Side-chain changes in a minibinder against YbeY

An arginine sits on a loop near the N terminus of endoribonuclease YbeY from Geobacter metallireducens, offering a binder a positive charge, a long aliphatic stem and an accessible backbone. Beside it lies a largely hydrophobic surface of strands and helices, which our 71-residue minibinder covers with two helices.

Target sequence: MKVAIANRQRRHPIGTPRLRKVAERILSALGYPDSELSVVITGDLGIRRVNREYLHKDRPTNVISFAMAEGEFGALNPAMLGDVIISADTAAREAEEGGVSFWSRLCFLLLHGILHITGYDHERSGEAEARRMEAKEREIFAILEREGLV

Starting binder: SMEERDQRAAEWIVNMFRKILAMLRDAKPKMDPEDFKGYARYTIKRLKIVYYFHGSEKIKELIDQVEALLN

The two are predicted to dock like this:
Amino acid sequence: MKVAIANRQRRHPIGTPRLRKVAERILSALGYPDSELSVVITGDLGIRRVNREYLHKDRPTNVISFAMAEGEFGALNPAMLGDVIISADTAAREAEEGGVSFWSRLCFLLLHGILHITGYDHERSGEAEARRMEAKEREIFAILEREGLV
Amino acid sequence: SMEERDQRAAEWIVNMFRKILAMLRDAKPKMDPEDFKGYARYTIKRLKIVYYFHGSEKIKELIDQVEALLN
């Protein structure tokens, strides 16, 4: 199991080894113990640039995910699952708004991004899939809490 | 150190995308040409985003190599 984490912002302290453990635990819980993941922690400017230049949207967002393959090729079990890009600026704002720690919100956004990579898509698959994704988020986040990772 | 972690992350990312490049090369003669182009273009998009954040010359070389598969 290999998780590559790049931190491209300095406003919000990130414990990269600790975040790697969280990502690895999430992947293990999802049944991907030998898979690879790329994670980038950036700010609003960095993620807005990705949205504008590559997704044709000019707005900040909390997380962007890219699966290894679009569609049905997930069954091939690629060497790399995909990429998760998180705005730490947005994570911090959402943590304040939601009354949770920055670390808790950052880990939740990481979990959310990984679920999108592994085939959960609540925005395009209707209400039943959205409920499945939310249930999986609650299940795994509870594991992270019980184990002291969040 | 942060520099060591960032360099190690860049090396892991390069190795991950090298595996993807090998998979694309193997798949090209076995896949519908339009599906293949979609996967190659998607991979180029991901590499360009990763290059923006890391700036590694090896990632730029990977972009060129995947682009060559579209010819």
């Amino acid at each position: 199991m290999k998780v590559a984490i790049a931190n491209r912002q300095r406003r919000h302290p990130i414990g990269t080894p600790r975040l790697r453990k969280v990502a690895e635990r999430i992947l293990s819980a999802l049944g991907y113990p030998d898979s690879e993941l790329s994670v980038v922690i950036t700010g609003d400017l960095g993620i807005r640039r990705v949205n504008r230049e590559y997704l044709h949207k000019d707005r900040p967002t909390n997380v962007i995910s890219f699966a290894m393959a679009e569609g049905e090729f997930g069954a091939l079990n690629p060497a790399m699952l995909g990429d998760v890009i998180i705005s730490a600026d947005t994570a911090a704002r959402e943590a304040e708004e939601g009354g949770v720690s920055f670390w808790s919100r950052l880990c939740f956004l990481l979990l959310h991004g990984i679920l999108h990579i592994t085939g959960y898509d609540h925005e395009r698959s209707g209400e039943a899939e959205a409920r499945r994704m939310e249930a999986k988020e609650r299940e795994i986040f509870a594991i992270l809490e019980r184990e002291g990772l969040v | 150190s942060m520099e060591e972690r960032d360099q190690r992350a860049a090396e892991w990312i390069v190795n991950m995308f090298r595996k993807i490049l090998a998979m694309l090369r193997d798949a090209k003669p076995k896949m519908d040409p339009e599906d293949f182009k979609g996967y190659a273009r998607y991979t180029i998009k991901r590499l360009k985003i990763v290059y923006y954040f890391h700036g590694s010359e090896k990632i730029k070389e990977l972009i060129d190599q995947v682009e060559a598969l579209l010819n």

The structures and the direction of every shift in binding are computed, and none has been checked by experiment. Each candidate is built on the reference, the best design so far, and judged against it. Changes always refer to the binder.

Candidate 1. Y42A truncates a helix 2 tyrosine that lies against target F66 and A67 and hydrogen-bonds to the A67 backbone. Predicted affinity is compromised. No reliable bound arrangement emerges, plausibly because alanine supplies neither the ring's packing nor the hydroxyl's bond.

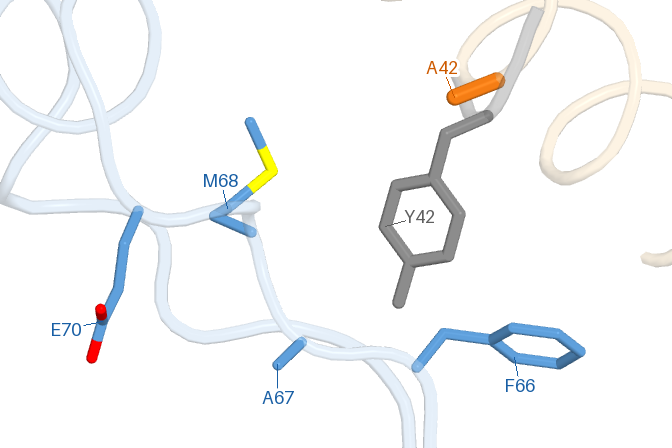
Y42A beside target F66, A67, M68 and E70, with the old side chain gray, the new one orange and target residues blue. In every panel, a dashed line is a polar contact in that particular model; the discussion ignores those that don't recur across predictions.

Candidate 2. F17I+F53Y alters F17 in helix 1, which grazes target D83, and F53 in helix 2, which nestles among target R8, V40, T42, G46, V50 and I85 and makes a backbone hydrogen bond to R8. The modelled grip is looser than before. The binder cannot be placed with confidence. A hydroxyl may suit that mostly apolar pocket poorly, though F17I could also contribute.

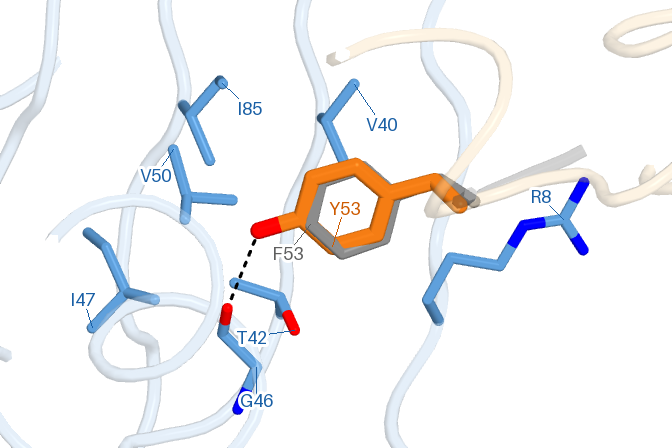
F53Y among target R8, V40, T42, V50 and I85.

Candidate 3. Y39F takes the hydroxyl off a helix 2 tyrosine that contacts target A69 and F73 and hydrogen-bonds to the E70 backbone. The prediction is no real effect on binding. The ring keeps A69 and F73 and adds target M68, so the hydrogen bond seems dispensable.

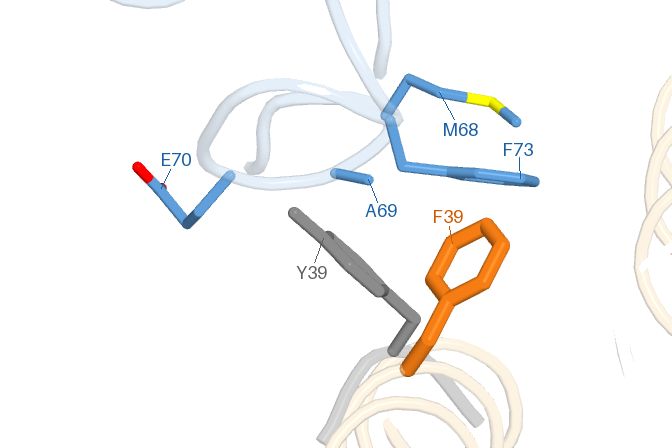
Y39F near target M68, A69, E70 and F73.

Candidate 4. R46G+F53Y pairs the same pocket substitution with removal of a helix 2 arginine that rests on target F66 and forms a salt bridge with D83. Computed affinity falls, and the docking becomes uncertain. Glycine forfeits the bridge and may loosen the helix, but its effect cannot be separated from the tyrosine's.

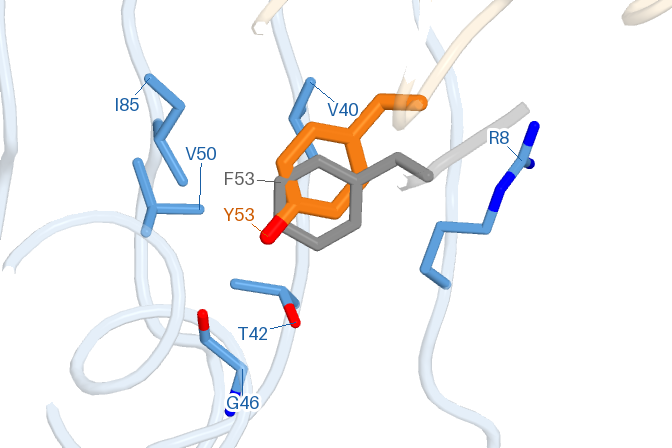
F53Y with target R8, V40, T42, G46, V50 and I85.

Candidate 5. M2W+Y39V enlarges a helix 1 residue with no steady target contact and shortens the tyrosine beside target A69, E70 and F73. The predicted grip is no tighter or looser. W2 brushes target N7, V39 keeps target F73, and binder D35 meets target E72. Position 39 apparently can do without a ring.

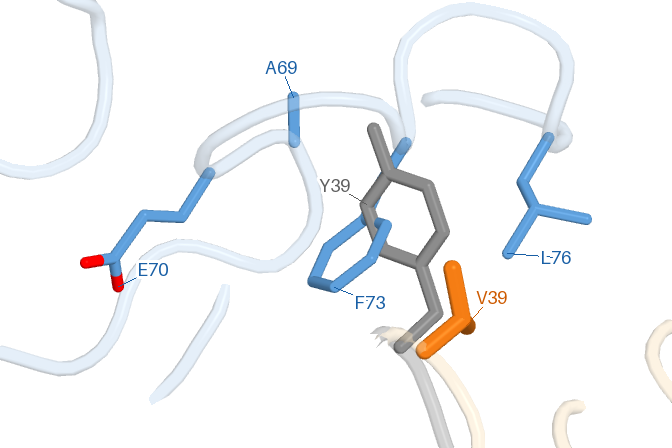
Y39V beside target A69, E70, F73 and L76.

Candidate 6. R5L+A9L changes helix 1, where R5 skims target T16 and A9 skims target A4 and I5. Computed binding is essentially unaffected. L9 settles onto A4 and I5, but L5 finds no steady partner and binder I13 loses target A4, so packing may simply be redistributed.

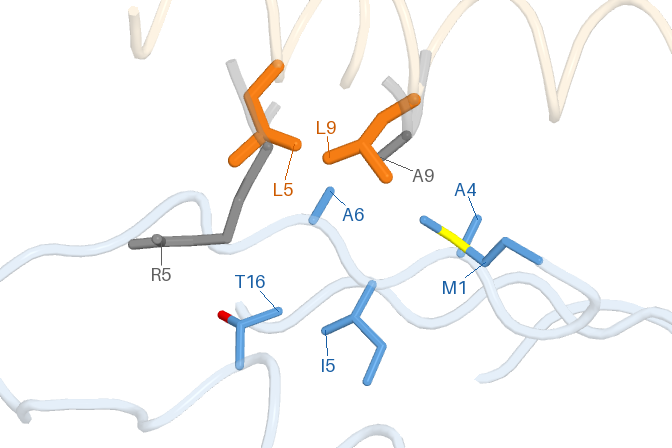
R5L+A9L near target A4, I5, A6 and T16.

Candidate 7. I49P replaces a helix 2 isoleucine lying against target V50, Y54 and F66. Predicted affinity is compromised, and no convincing complex forms. Proline lacks the amide hydrogen a helix uses, which may disturb helix 2 in this sequence context.

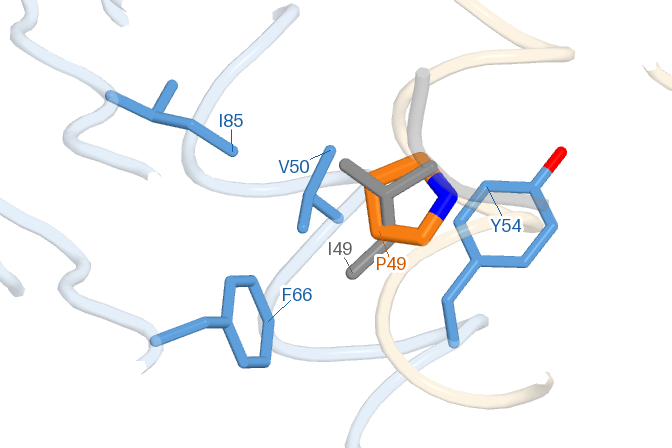
I49P facing target V50, Y54, F66 and I85.

Candidate 8. W12Y+F53E shrinks the helix 1 tryptophan on target K2 and A4 and puts an acid in place of the pocket phenylalanine. The modelled grip is about the same, although the binder shifts. Its E53 forms a salt bridge with target R8, and its V50 reaches target R8 and F66, while its K48, I49 and Y52 lose target Y54, F66 and R49, respectively. The new charge pair may offset the lost packing.

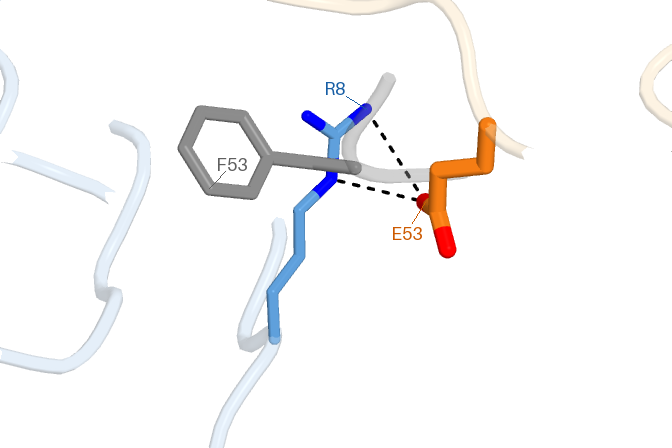
F53E beside target R8, with the old binder laid onto the new pose.

Candidate 9. W12E+M16Q puts polar side chains into helix 1, where W12 covers target K2 and A4 and M16 meets target E36. No effect on binding is predicted. E12 only grazes target V3 and A4, while Q16 contacts target E36 and M80 and hydrogen-bonds to the L37 backbone. Gains and losses may cancel.

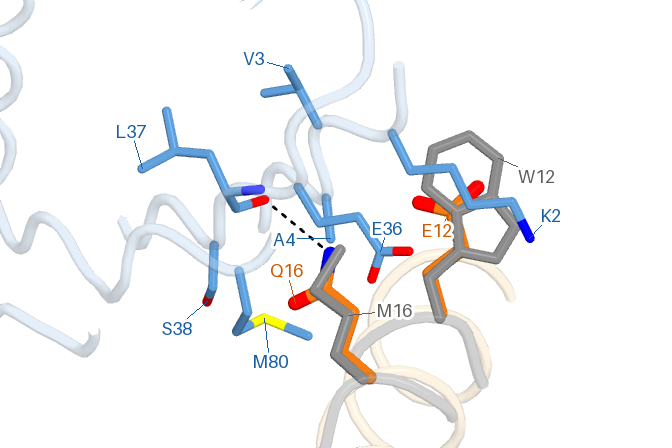
W12E+M16Q near target K2, A4, E36, L37 and M80.

Candidate 10. K19L replaces the helix 1 lysine that forms a salt bridge with target E36. Computed affinity drops, and the binder's placement is unresolved. Leucine cannot pair with a carboxylate, which suggests that this bridge helps locate the helix.

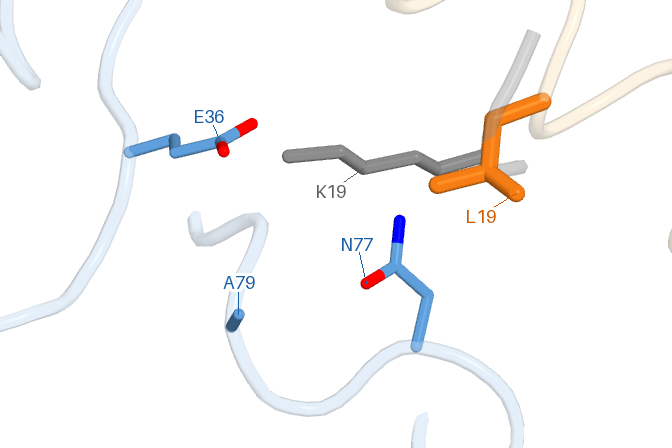
K19L near target E36, N77 and A79.

Candidate 11. Y39L+V50L changes the tyrosine beside target A69, E70 and F73, along with a helix 2 valine that just reaches target D83. The predicted grip is tighter, and this becomes the reference. L39 lightly touches target M68, F73 and L76, L50 brushes target S38, V40 and D83, and binder D35 gains target F73. Such light contacts explain little. Leucine's preference for helices may help at either position.

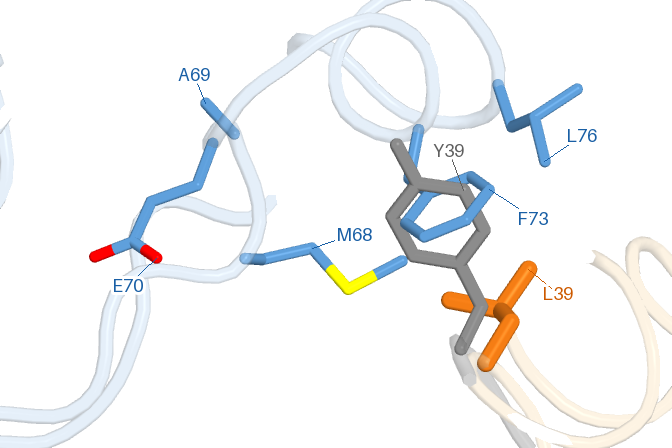
Y39L among target M68, A69, E70, F73 and L76.

Candidate 12. D6N+I49P neutralizes a helix 1 aspartate paired with target R8 and again replaces the isoleucine on target V50, Y54 and F66. Predicted affinity is unaltered, so neither change is kept. N6 contacts target A6 and hydrogen-bonds to the N7 backbone, and binder M2 and R5 gain contacts nearby. P49 keeps the isoleucine's partners, though binder K45 loses target Y54. Either N6 or the inherited leucines may compensate for the proline.

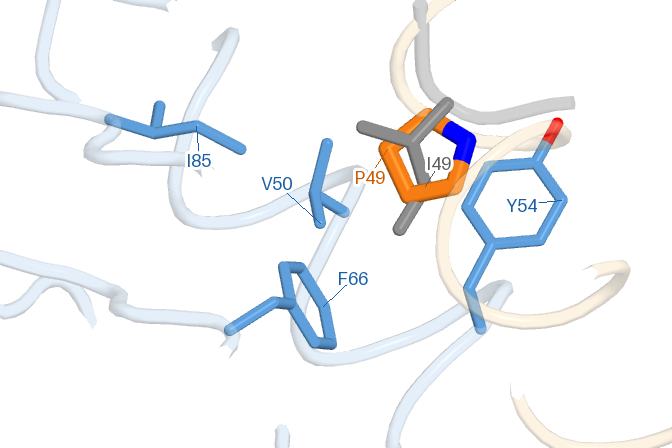
I49P against target V50, Y54, F66 and I85.

Candidate 13. D35I+H54D alters both ends of helix 2, where D35 touches target F73 close to the like-charged E72, and H54 skims target A6, R8 and V40. The computed effect is unfavorable. Yet I35 lies against target E72 and D54 forms a salt bridge with target R8, so the contacts do not explain the loss.

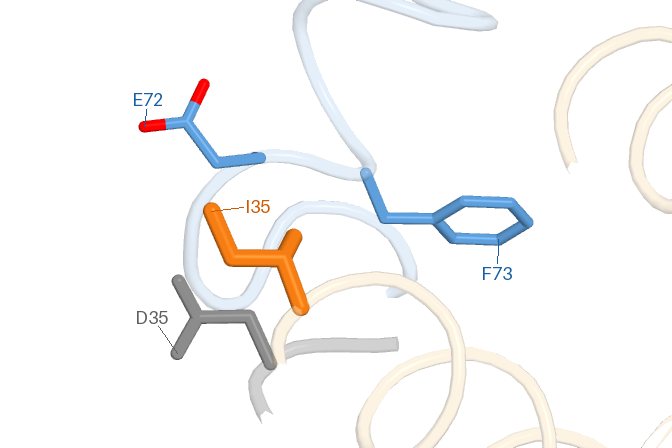
D35I beside target E72 and F73.

Candidate 14. M23V+K45Y changes a helix 1 methionine on target M68, L76 and N77 and a helix 2 lysine on target Y54. The modelled grip is much as before. V23 retains only L76, and Y45 stays on Y54, suggesting some latitude at both positions.

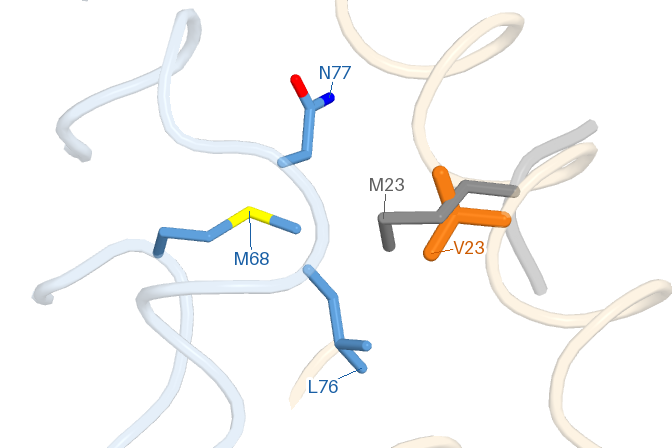
M23V near target M68, L76 and N77.

Candidate 15. M16D+F53L replaces the methionine on target E36 and M80 and the phenylalanine in the pocket by target R8. Predicted affinity is severely compromised, with no trustworthy model of the complex. Aspartate may repel E36, and leucine may underfill the pocket without offering R8 a charge partner. Either could dominate.

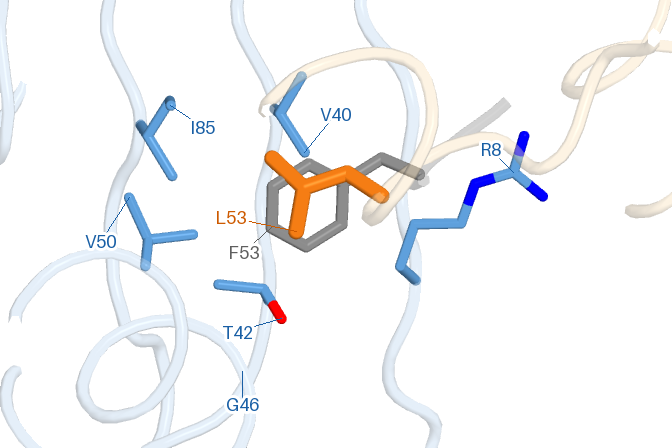
F53L among target R8, V40, T42, G46, V50 and I85.

Candidate 16. W12L swaps the tryptophan on target K2 and A4 for a smaller aliphatic residue. The computed effect is strongly favorable, giving a new reference. L12 keeps both partners. Elsewhere, binder F17 gains target M80, binder K45 gains target L55, and binder Y42 trades packing on target A67 for a hydrogen bond to E70. Leucine probably covers the strand well while letting both helices seat better.

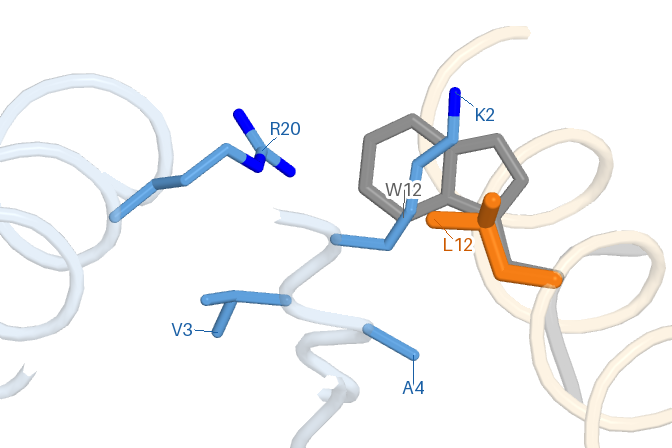
W12L beside target K2, V3, A4 and R20.

Candidate 17. L12V+Y42Q shortens that leucine on target K2 and A4 and replaces the tyrosine now lying on target F66 and F73 and bonded to A67 and E70. The predicted grip is far looser. V12 keeps only A4, Q42 keeps only the bond to the A67 backbone, and binder K45 loses target L55. Lost ring packing would fit the Y42A result, though valine may share the blame.

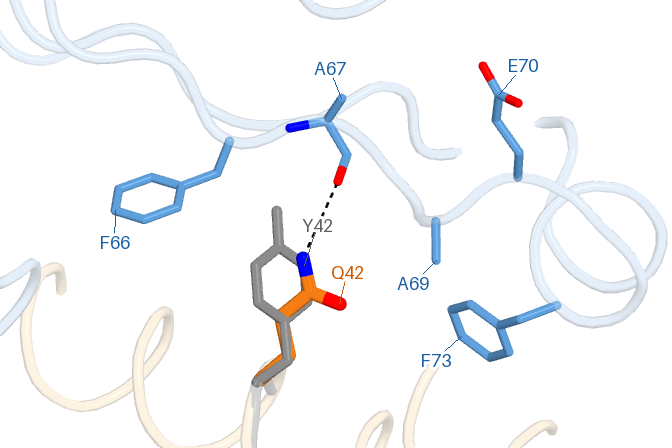
Y42Q near target F66, A67, E70 and F73.

Candidate 18. F17M+Y52W changes the phenylalanine on target M80 and a helix 2 tyrosine on target R49. Computed affinity declines. Both contacts survive and W52 adds target G46, while binder K45 loses target L55. These small differences offer no clear explanation.

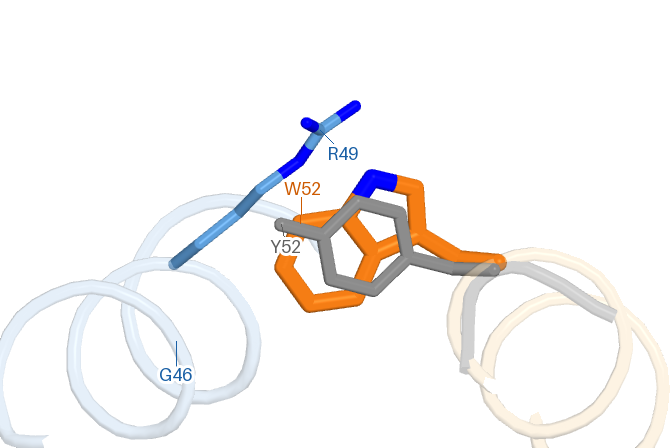
Y52W beside target G46 and R49.

Candidate 19. D6N+I13V removes the charge paired with target R8 and trims a helix 1 isoleucine on target A4 and S38. The predicted effect is favorable, and both changes are kept. As in candidate 12, N6 meets target A6 and the N7 backbone, binder M2 gains target N7 and R10, and binder R5 gains target T16. V13 barely reaches the old partners, and binder L12, Y42 and K45 lose target K2, E70 and L55, respectively. Closer seating of the start of helix 1 may outweigh those losses, although neither change is tested alone.

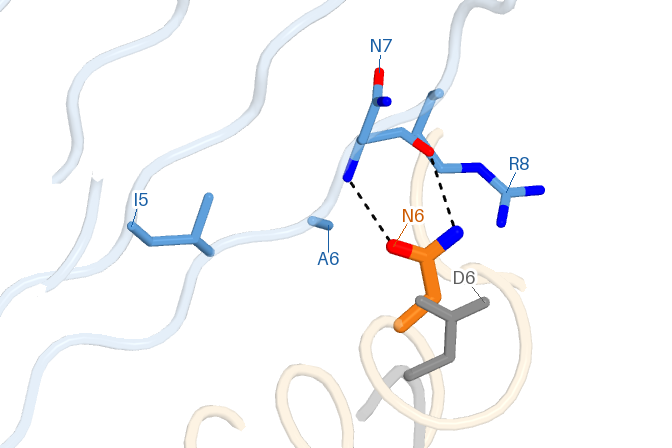
D6N alongside target I5, A6, N7 and R8.

The best design overall is candidate 19, which carries D6N+W12L+I13V+Y39L+V50L. Its interface is confidently modelled, and it is predicted to bind far better than the start.

Final binder: SMEERNQRAAELVVNMFRKILAMLRDAKPKMDPEDFKGLARYTIKRLKILYYFHGSEKIKELIDQVEALLN

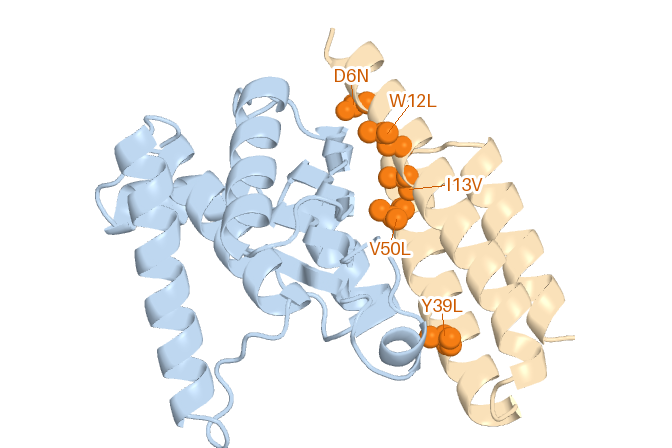
The final complex, with the target pale blue, the binder pale orange and the side chains that differ from the start as orange spheres.

Along binder helix 1, the predictions favor moderately sized side chains against the target's first strand. Leucine at 12 is the clearest case, while asparagine at 6 and valine at 13 are supported as a pair. Lysine at 19 should stay opposite target E36, with an uncharged residue such as methionine at 16.

Along helix 2, they favor tyrosine at 42 on target F66 and the A67 backbone, arginine at 46 against target D83, isoleucine at 49, and phenylalanine at 53 in the pocket beside target R8. The evidence for 46 and 53 comes only from paired changes, and glutamate at 53 is tolerated in a shifted pose. Leucines at 39 and 50 help together. The predictions argue against stripping the ring from 42, giving up the salt bridges at 19 and 46, or risking proline at 49, and, less certainly, against aspartate at 16 and tyrosine or leucine at 53.